Biochemist: A histidine on the target lies against the binder's third helix and hydrogen-bonds to an aspartate just beyond it. It belongs to an Rrf2 family transcriptional regulator from Vibrio parahaemolyticus, and the binder is an 85-residue minibinder.

Target sequence: MNLSNKGTLLHGKLNLAIYTLGHLVGKIEPVSLRQLAVDSGCSVSYLEQTFCLLLKANIVTSTRGPGGGYMLSDITGTKTSVRSIVLAIDSETFSQCRNNKLYQHLEEAMGYITLAEATASNQD

Starting binder: NKKKEKKKIKKLVKIMFNMMYYMYYIKHGKEYPPPPPPHHNTKEAIKAILADESNPFRKRLKRLLKEVKKDPEALKQFKELLKED

In silico complex, binder last:
Amino acid sequence: MNLSNKGTLLHGKLNLAIYTLGHLVGKIEPVSLRQLAVDSGCSVSYLEQTFCLLLKANIVTSTRGPGGGYMLSDITGTKTSVRSIVLAIDSETFSQCRNNKLYQHLEEAMGYITLAEATASNQD
Amino acid sequence: NKKKEKKKIKKLVKIMFNMMYYMYYIKHGKEYPPPPPPHHNTKEAIKAILADESNPFRKRLKRLLKEVKKDPEALKQFKELLKED
């Protein structure tokens, strides 16, 4: 994985998380990390790290055993905001920047963008 | 530390605008593996999103910029970030 610096890592993790979560939108059965790795083009090991954070934040749920994998906690992705994904993956930036006025506007804007919007139709 | 805070906010701004650009590429069937997000300075990223009528984030970006312009401290910080590009 080419996540060798903080800027690249943060950038890659967020985009990868949203892209990978897009494959879960509307899925009513668990999707394995191996299938998600095929679909997203990243290693299973890298997805394990990212999905650990998403699981802790209850953005996804997991099922163990044969046929197991991950599902969105909010299956349609219409109640899952980009803000919640960013907070799950990089809570330190939020805590360090919460009093910054520009950051507050950025955070609010991310709260209005849903996972469904970020990964779905290009219609207005 | 104000210097570290500013760097983190600048990176977050770039990530948000690249996300708006990158997710549009994925939605329109851009091939796997996804390309690295383009490296735009912040002004160029904003221009690219606003110029693309089919970008689903165009309206939300307009809203963000309007709200930043109404907040003098946020606007000052935003202008400072733009100068560093």

Structural biologist: That is the target's His105. All structures here are models, and each effect on binding comes from a calculation rather than an experiment. Every round swaps binder residues in the running best, initially the starting design.

Biochemist: Take M16V with F57L. The binder's Met16 rests on the target's Leu106 and Met110, and its Phe57 on Ile113 and Ala118.

Structural biologist: Computed binding hardly moves, so neither swap is kept. Val16 reaches only Met110, and Leu57 shifts to the target's Glu117. Smaller hydrophobic side chains seem tolerable here.

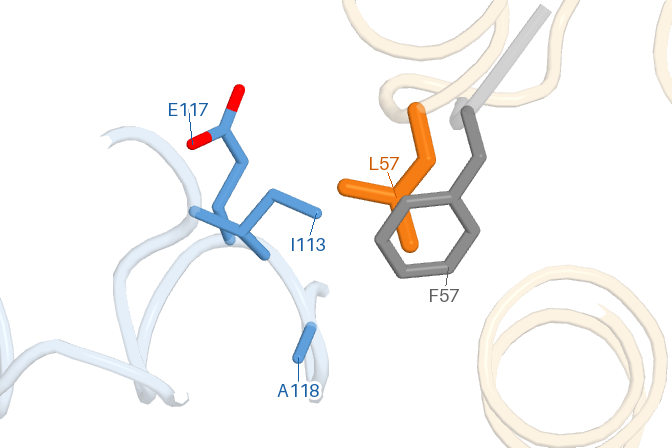
F57L near the target's Ile113, Glu117 and Ala118, with the old side chain gray, the new one orange and target residues blue. Here and below, any dashes link polar atoms that lie close in one sampled model; only those that persist from model to model count as bonds in the text.

Biochemist: What about L64Q, E73L and A74S? Leu64 lies against the target's His105, Leu106 and Ala109, while Glu73 and Ala74 meet its Lys101.

Structural biologist: They bring a large predicted loss and are dropped. The model cannot place the binder reliably. Polar glutamine may suit that largely nonpolar patch poorly, but the swaps cannot be separated.

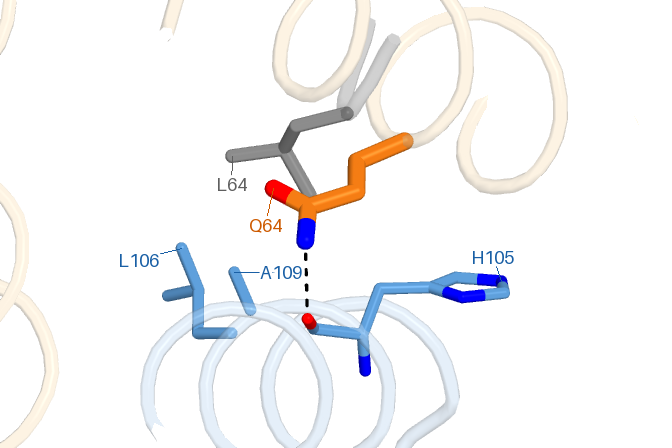
L64Q with the target's His105, Leu106 and Ala109.

Biochemist: Next are K27E and V68R. Lys27 touches the target's Ala120, and Val68 its His105.

Structural biologist: This pair is expected to hurt badly and is discarded. No dependable binding arrangement emerges. A long, charged arginine might crowd the histidine, though the charge reversal at 27 could also matter.

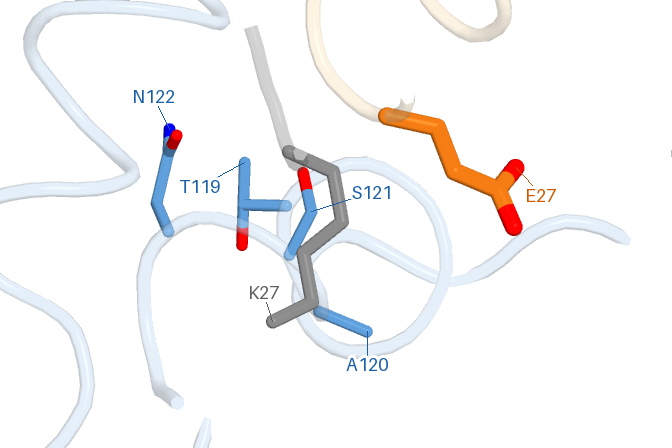
K27E beside the target's Thr119, Ala120, Ser121 and Asn122.

Biochemist: And I15V, M23I and P37Y? Ile15 contacts the target's Leu14, and Met23 its Asn15, Ile18 and Ala118. Pro37 has no steady partner.

Structural biologist: The design scores about level with the running best, which stays. Val15 still meets Leu14, Ile23 retains only Ile18, and Tyr37 finds no lasting contact. Methionine's full reach at 23 appears dispensable.

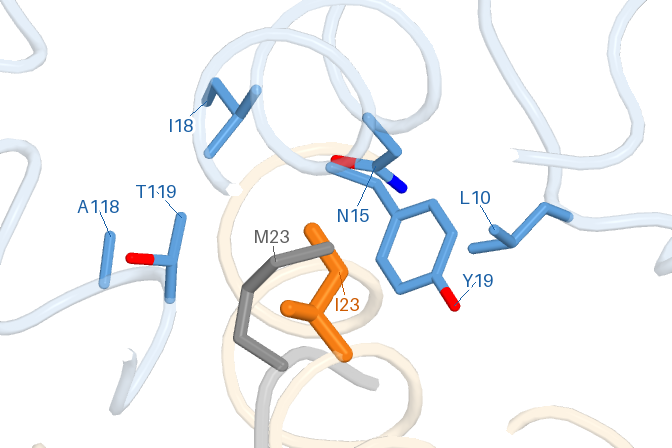
M23I among target residues including Asn15, Ile18 and Ala118.

Biochemist: E5Q comes with E73D. Glu5 sits against the target's Cys97 and Asn100, hydrogen-bonding to the latter, and Glu73 touches its Lys101.

Structural biologist: The predicted effect is neutral, and both are left behind. Gln5 keeps those contacts and adds a hydrogen bond to the backbone of the target's Gln96, as an amide can donate where a carboxylate cannot. Asp73 stays on Lys101. The binder's Gln77 loses a hydrogen bond to the target's Leu102 backbone, perhaps offsetting the addition.

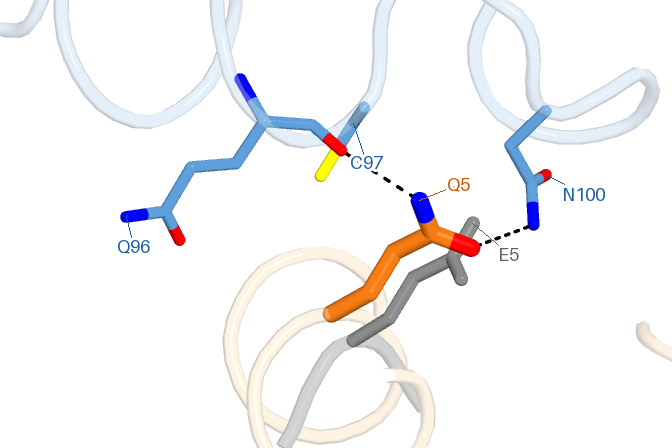
E5Q with the target's Gln96, Cys97 and Asn100.

Biochemist: How about I15Y, I26K and R60I? Ile15 meets the target's Leu14, and Ile26 its Tyr19. Arg60 lies on the target's Tyr112 and Ile113, hydrogen-bonds to the Tyr112 backbone and forms a salt bridge with Glu117.

Structural biologist: There is no clear predicted change, so none is adopted. Tyr15 adds the target's Asn15, Lys26 only grazes Tyr19, and Ile60 gives up its polar bonds while reaching Ala109. Gains and losses may cancel.

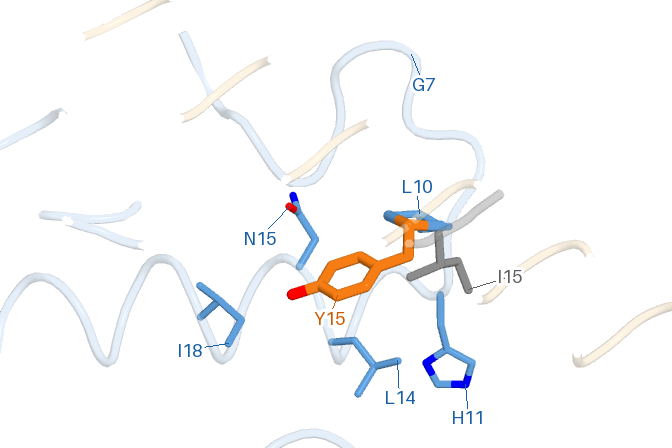
I15Y among target residues including Leu14, Asn15 and Ile18.

Biochemist: Now E53R, E67I and D71E. Glu53 has no steady partner, Glu67 brushes the target's His105, and Asp71 hydrogen-bonds to it.

Structural biologist: Computed binding goes down sharply, and the set is dropped. Ile67 contacts His105, Glu71 preserves the hydrogen bond, and Arg53 stays unengaged. However, the binder shifts, parting its Glu5 from a hydrogen bond with the target's Asn100, and its Ile9 from Leu102. Repacking around the histidine may disturb the wider fit.

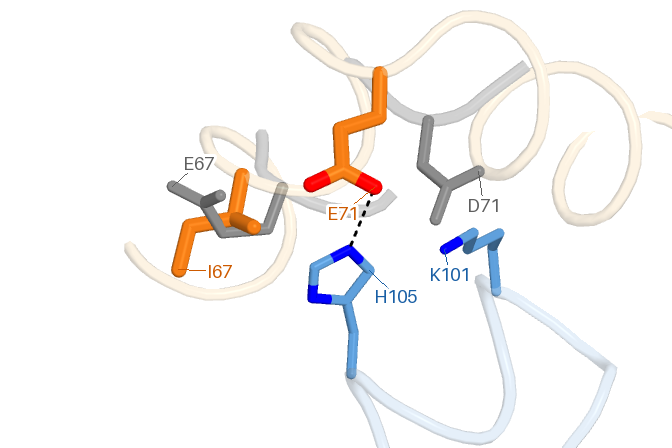
D71E and E67I near the target's Lys101 and His105.

Biochemist: Then Y32V, E67D and A74L? Tyr32 skims the target's Tyr19, Glu67 skims its His105, and Ala74 rests on its Lys101.

Structural biologist: The predicted effect is strongly negative, so the running best stands. The binder's placement becomes uncertain. Both replacements of Ala74 so far accompany large predicted losses, suggesting limited room, though neither comes alone.

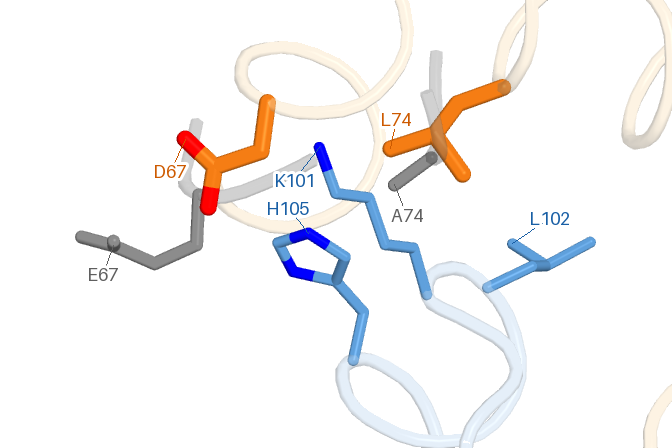
A74L and E67D near the target's Lys101, Leu102 and His105.

Biochemist: Consider E5M, V68S and L81V. Glu5 hydrogen-bonds to the target's Asn100, Val68 meets its His105, and Leu81 lightly touches its Leu102.

Structural biologist: This scores far below the running best and is set aside. There is no trustworthy complex to inspect. Methionine cannot replace the glutamate's hydrogen bond, and serine offers less nonpolar surface than valine, so either could contribute.

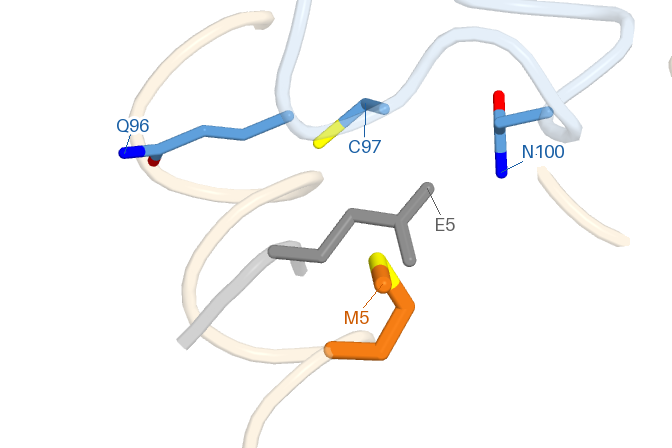
E5M beside the target's Gln96, Cys97 and Asn100.

Biochemist: What of I15F with M16L? Ile15 touches the target's Leu14, and Met16 its Leu106 and Met110.

Structural biologist: Computed binding goes up, and this becomes the running best. Phe15 spreads across the target's Leu14, Asn15, Ile18, Val82 and Val86, while Leu16 keeps Met110. The binder's Lys8 also gains a salt bridge to the target's Glu92. The ring plausibly fills a hydrophobic hollow that the smaller side chains and tyrosine, with its polar hydroxyl, do not fully occupy. Still, Leu16 may share the credit.

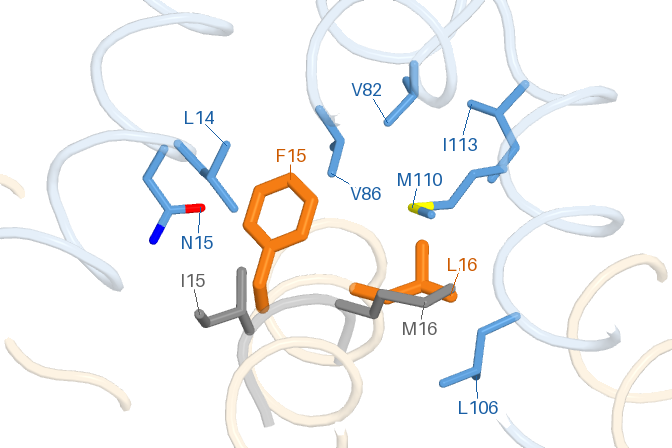
I15F and M16L among target residues including Leu14, Val82, Val86 and Met110.

Biochemist: On that design come E5Q, M23A and Q77L. Glu5 lies on the target's Cys97 and Asn100, and Met23 now just brushes its Ala118. Gln77 rests on the target's Leu102, hydrogen-bonding to that backbone and to Asn100.

Structural biologist: Together they are expected to help, and all are carried forward. Gln5 hydrogen-bonds to Asn100 and the target's Gln96 backbone. Ala23 grazes Ala118 and Ser121, and Leu77 trades its polar bonds for a purely hydrophobic contact with Leu102. Leucine against leucine is a sensible match, but no swap is isolated, and E5Q earlier belongs to a neutral pair.

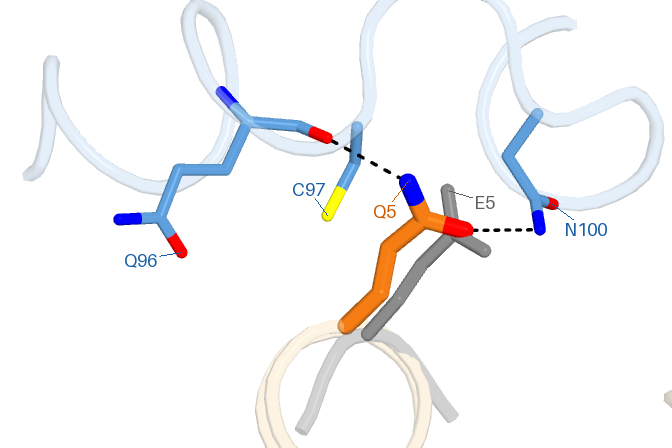
E5Q alongside the target's Gln96, Cys97 and Asn100.

Biochemist: Next, K4T, V13W and R63W. Lys4 forms a salt bridge with the target's Glu92 and touches its Gln96. Val13 meets the target's Leu106, and Arg63 has no steady partner.

Structural biologist: The predicted loss is large, and none is retained. Thr4 loses its contacts, Trp13 stays on Leu106, and Trp63 reaches the target's Ala109 and Tyr112. The binder's Asp71 no longer presses against His105. The missing salt bridge or the tryptophans' bulk may outweigh the added packing.

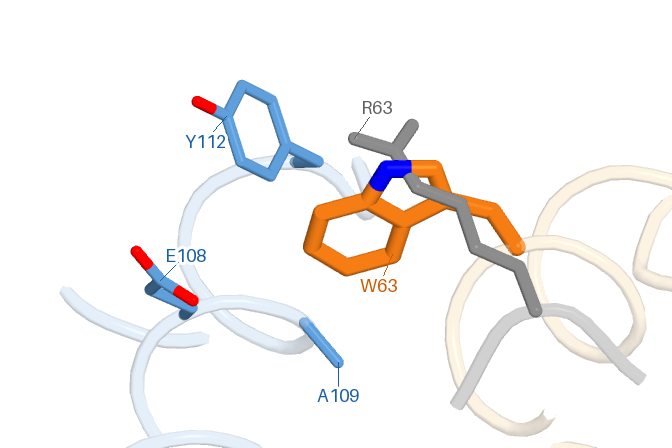
R63W by the target's Glu108, Ala109 and Tyr112.

Biochemist: And L12F with L16A? Leu12 sits against the target's Tyr103, Leu106 and Met110, and Leu16 also meets Met110.

Structural biologist: The pair scores below the running best and is dropped. Phe12 picks up the target's Val86 and Glu107 but leaves Met110, which Ala16 still touches. The ring may fit awkwardly, or alanine may cover the methionine too thinly.

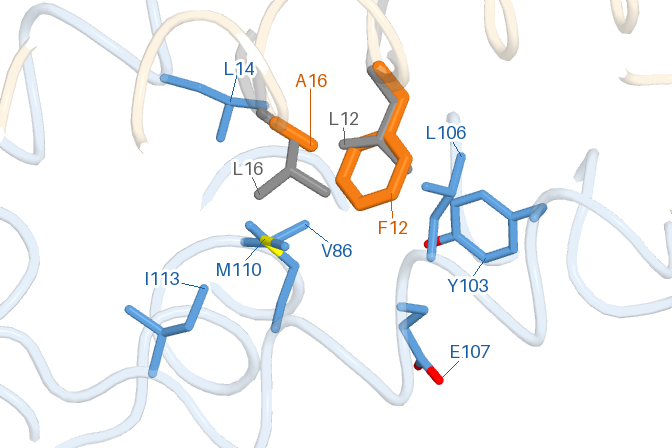
L12F and L16A among target residues including Val86, Tyr103, Leu106 and Met110.

Biochemist: How do E67K and L81I fare? Glu67 has only a glancing contact with the target's His105, as Leu81 does with its Leu102.

Structural biologist: Computed binding is essentially unchanged, so the running best holds. Lys67 forms a salt bridge with the target's Glu108, and Ile81 remains marginal. If that bridge is exposed, water probably competes with it.

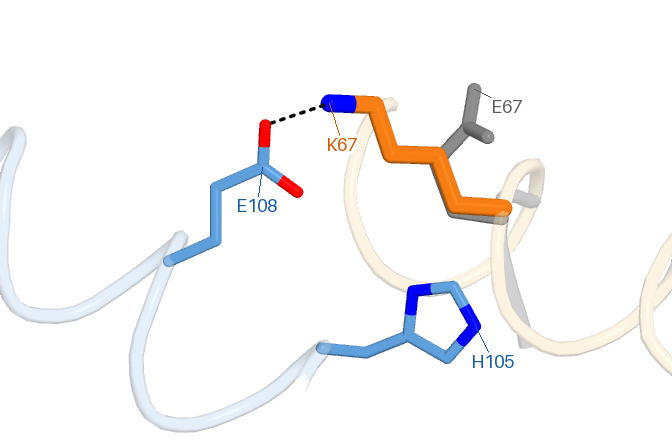
E67K near the target's His105 and Glu108.

Biochemist: Take Y22D, R60H and V68I. Tyr22 lies on the target's Leu9, Arg60 pairs with its Glu117, and Val68 meets its Leu102 and His105.

Structural biologist: There is neither a clear predicted gain nor a loss, and they are not kept. Asp22 only skims Leu9. His60 hydrogen-bonds to Glu117 and touches the target's Tyr112 and Ile113. Ile68 preserves valine's contacts, suggesting that a branched hydrophobic residue suits this spot.

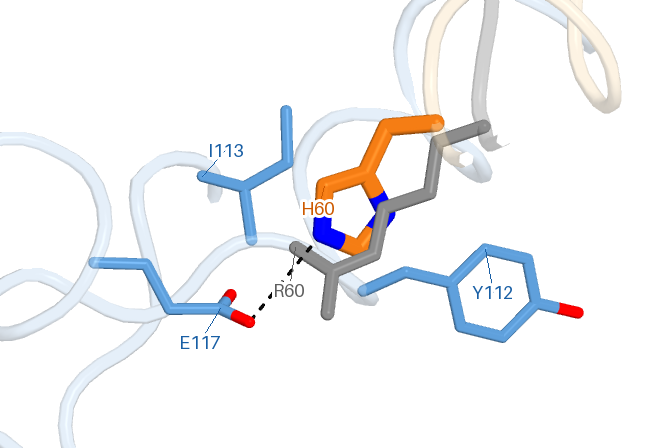
R60H with the target's Tyr112, Ile113 and Glu117.

Biochemist: What about H28P with E67K? His28 now has no steady partner, and Glu67 brushes the target's His105.

Structural biologist: The pair scores about even with the running best and is left out. Pro28 touches the target's Ser121, and Lys67 again pairs with its Glu108. These peripheral contacts appear to add little.

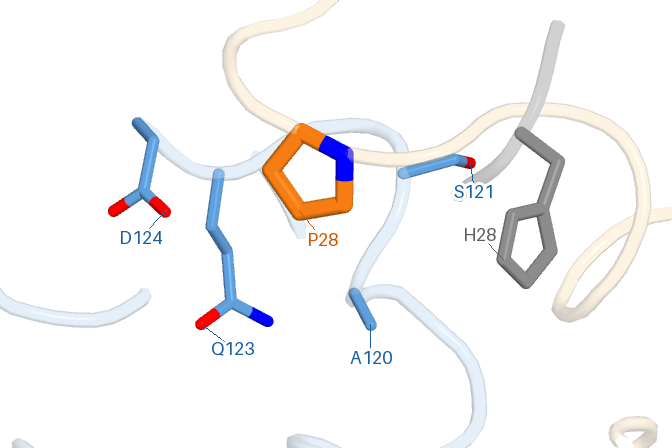
H28P near the target's Ala120, Ser121, Gln123 and Asp124, with the old binder laid onto the new pose.

Biochemist: Which design is best overall?

Structural biologist: The one carrying E5Q, I15F, M16L, M23A and Q77L. It scores far above the start, and its interface is modelled with confidence.

Final binder: NKKKQKKKIKKLVKFLFNMMYYAYYIKHGKEYPPPPPPHHNTKEAIKAILADESNPFRKRLKRLLKEVKKDPEALKLFKELLKED

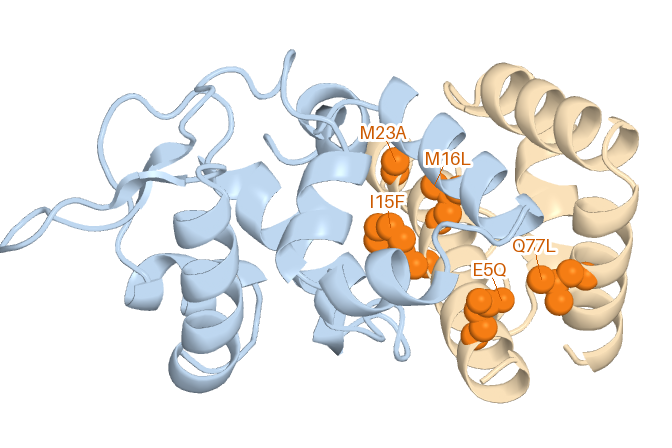
The whole final complex, with the target pale blue, the binder pale orange and side chains that differ from the start as orange spheres.

Biochemist: So what does this target want from a binder?

Structural biologist: The predictions favor a hydrophobic face on the first helix: Phe15 against the target's Leu14, Ile18, Val82 and Val86, and medium-sized aliphatic residues at 9, 12, 13 and 16 along its Leu102, Tyr103, Leu106 and Met110. Position 23 can be small. Nearby, Gln5 hydrogen-bonds to the target's Gln96 and Asn100, while Lys4 and Lys8 complement its Glu92.

Around the target's Leu102 and His105, they favor Leu64, valine or isoleucine at 68, Asp71, a small Ala74 and Leu77. They argue against polar replacements at 64 and 68, enlarging 74, and extra aromatic bulk at 12 or 13, although all those warnings come from combined swaps. Adding a salt bridge from position 67 brings no clear predicted gain.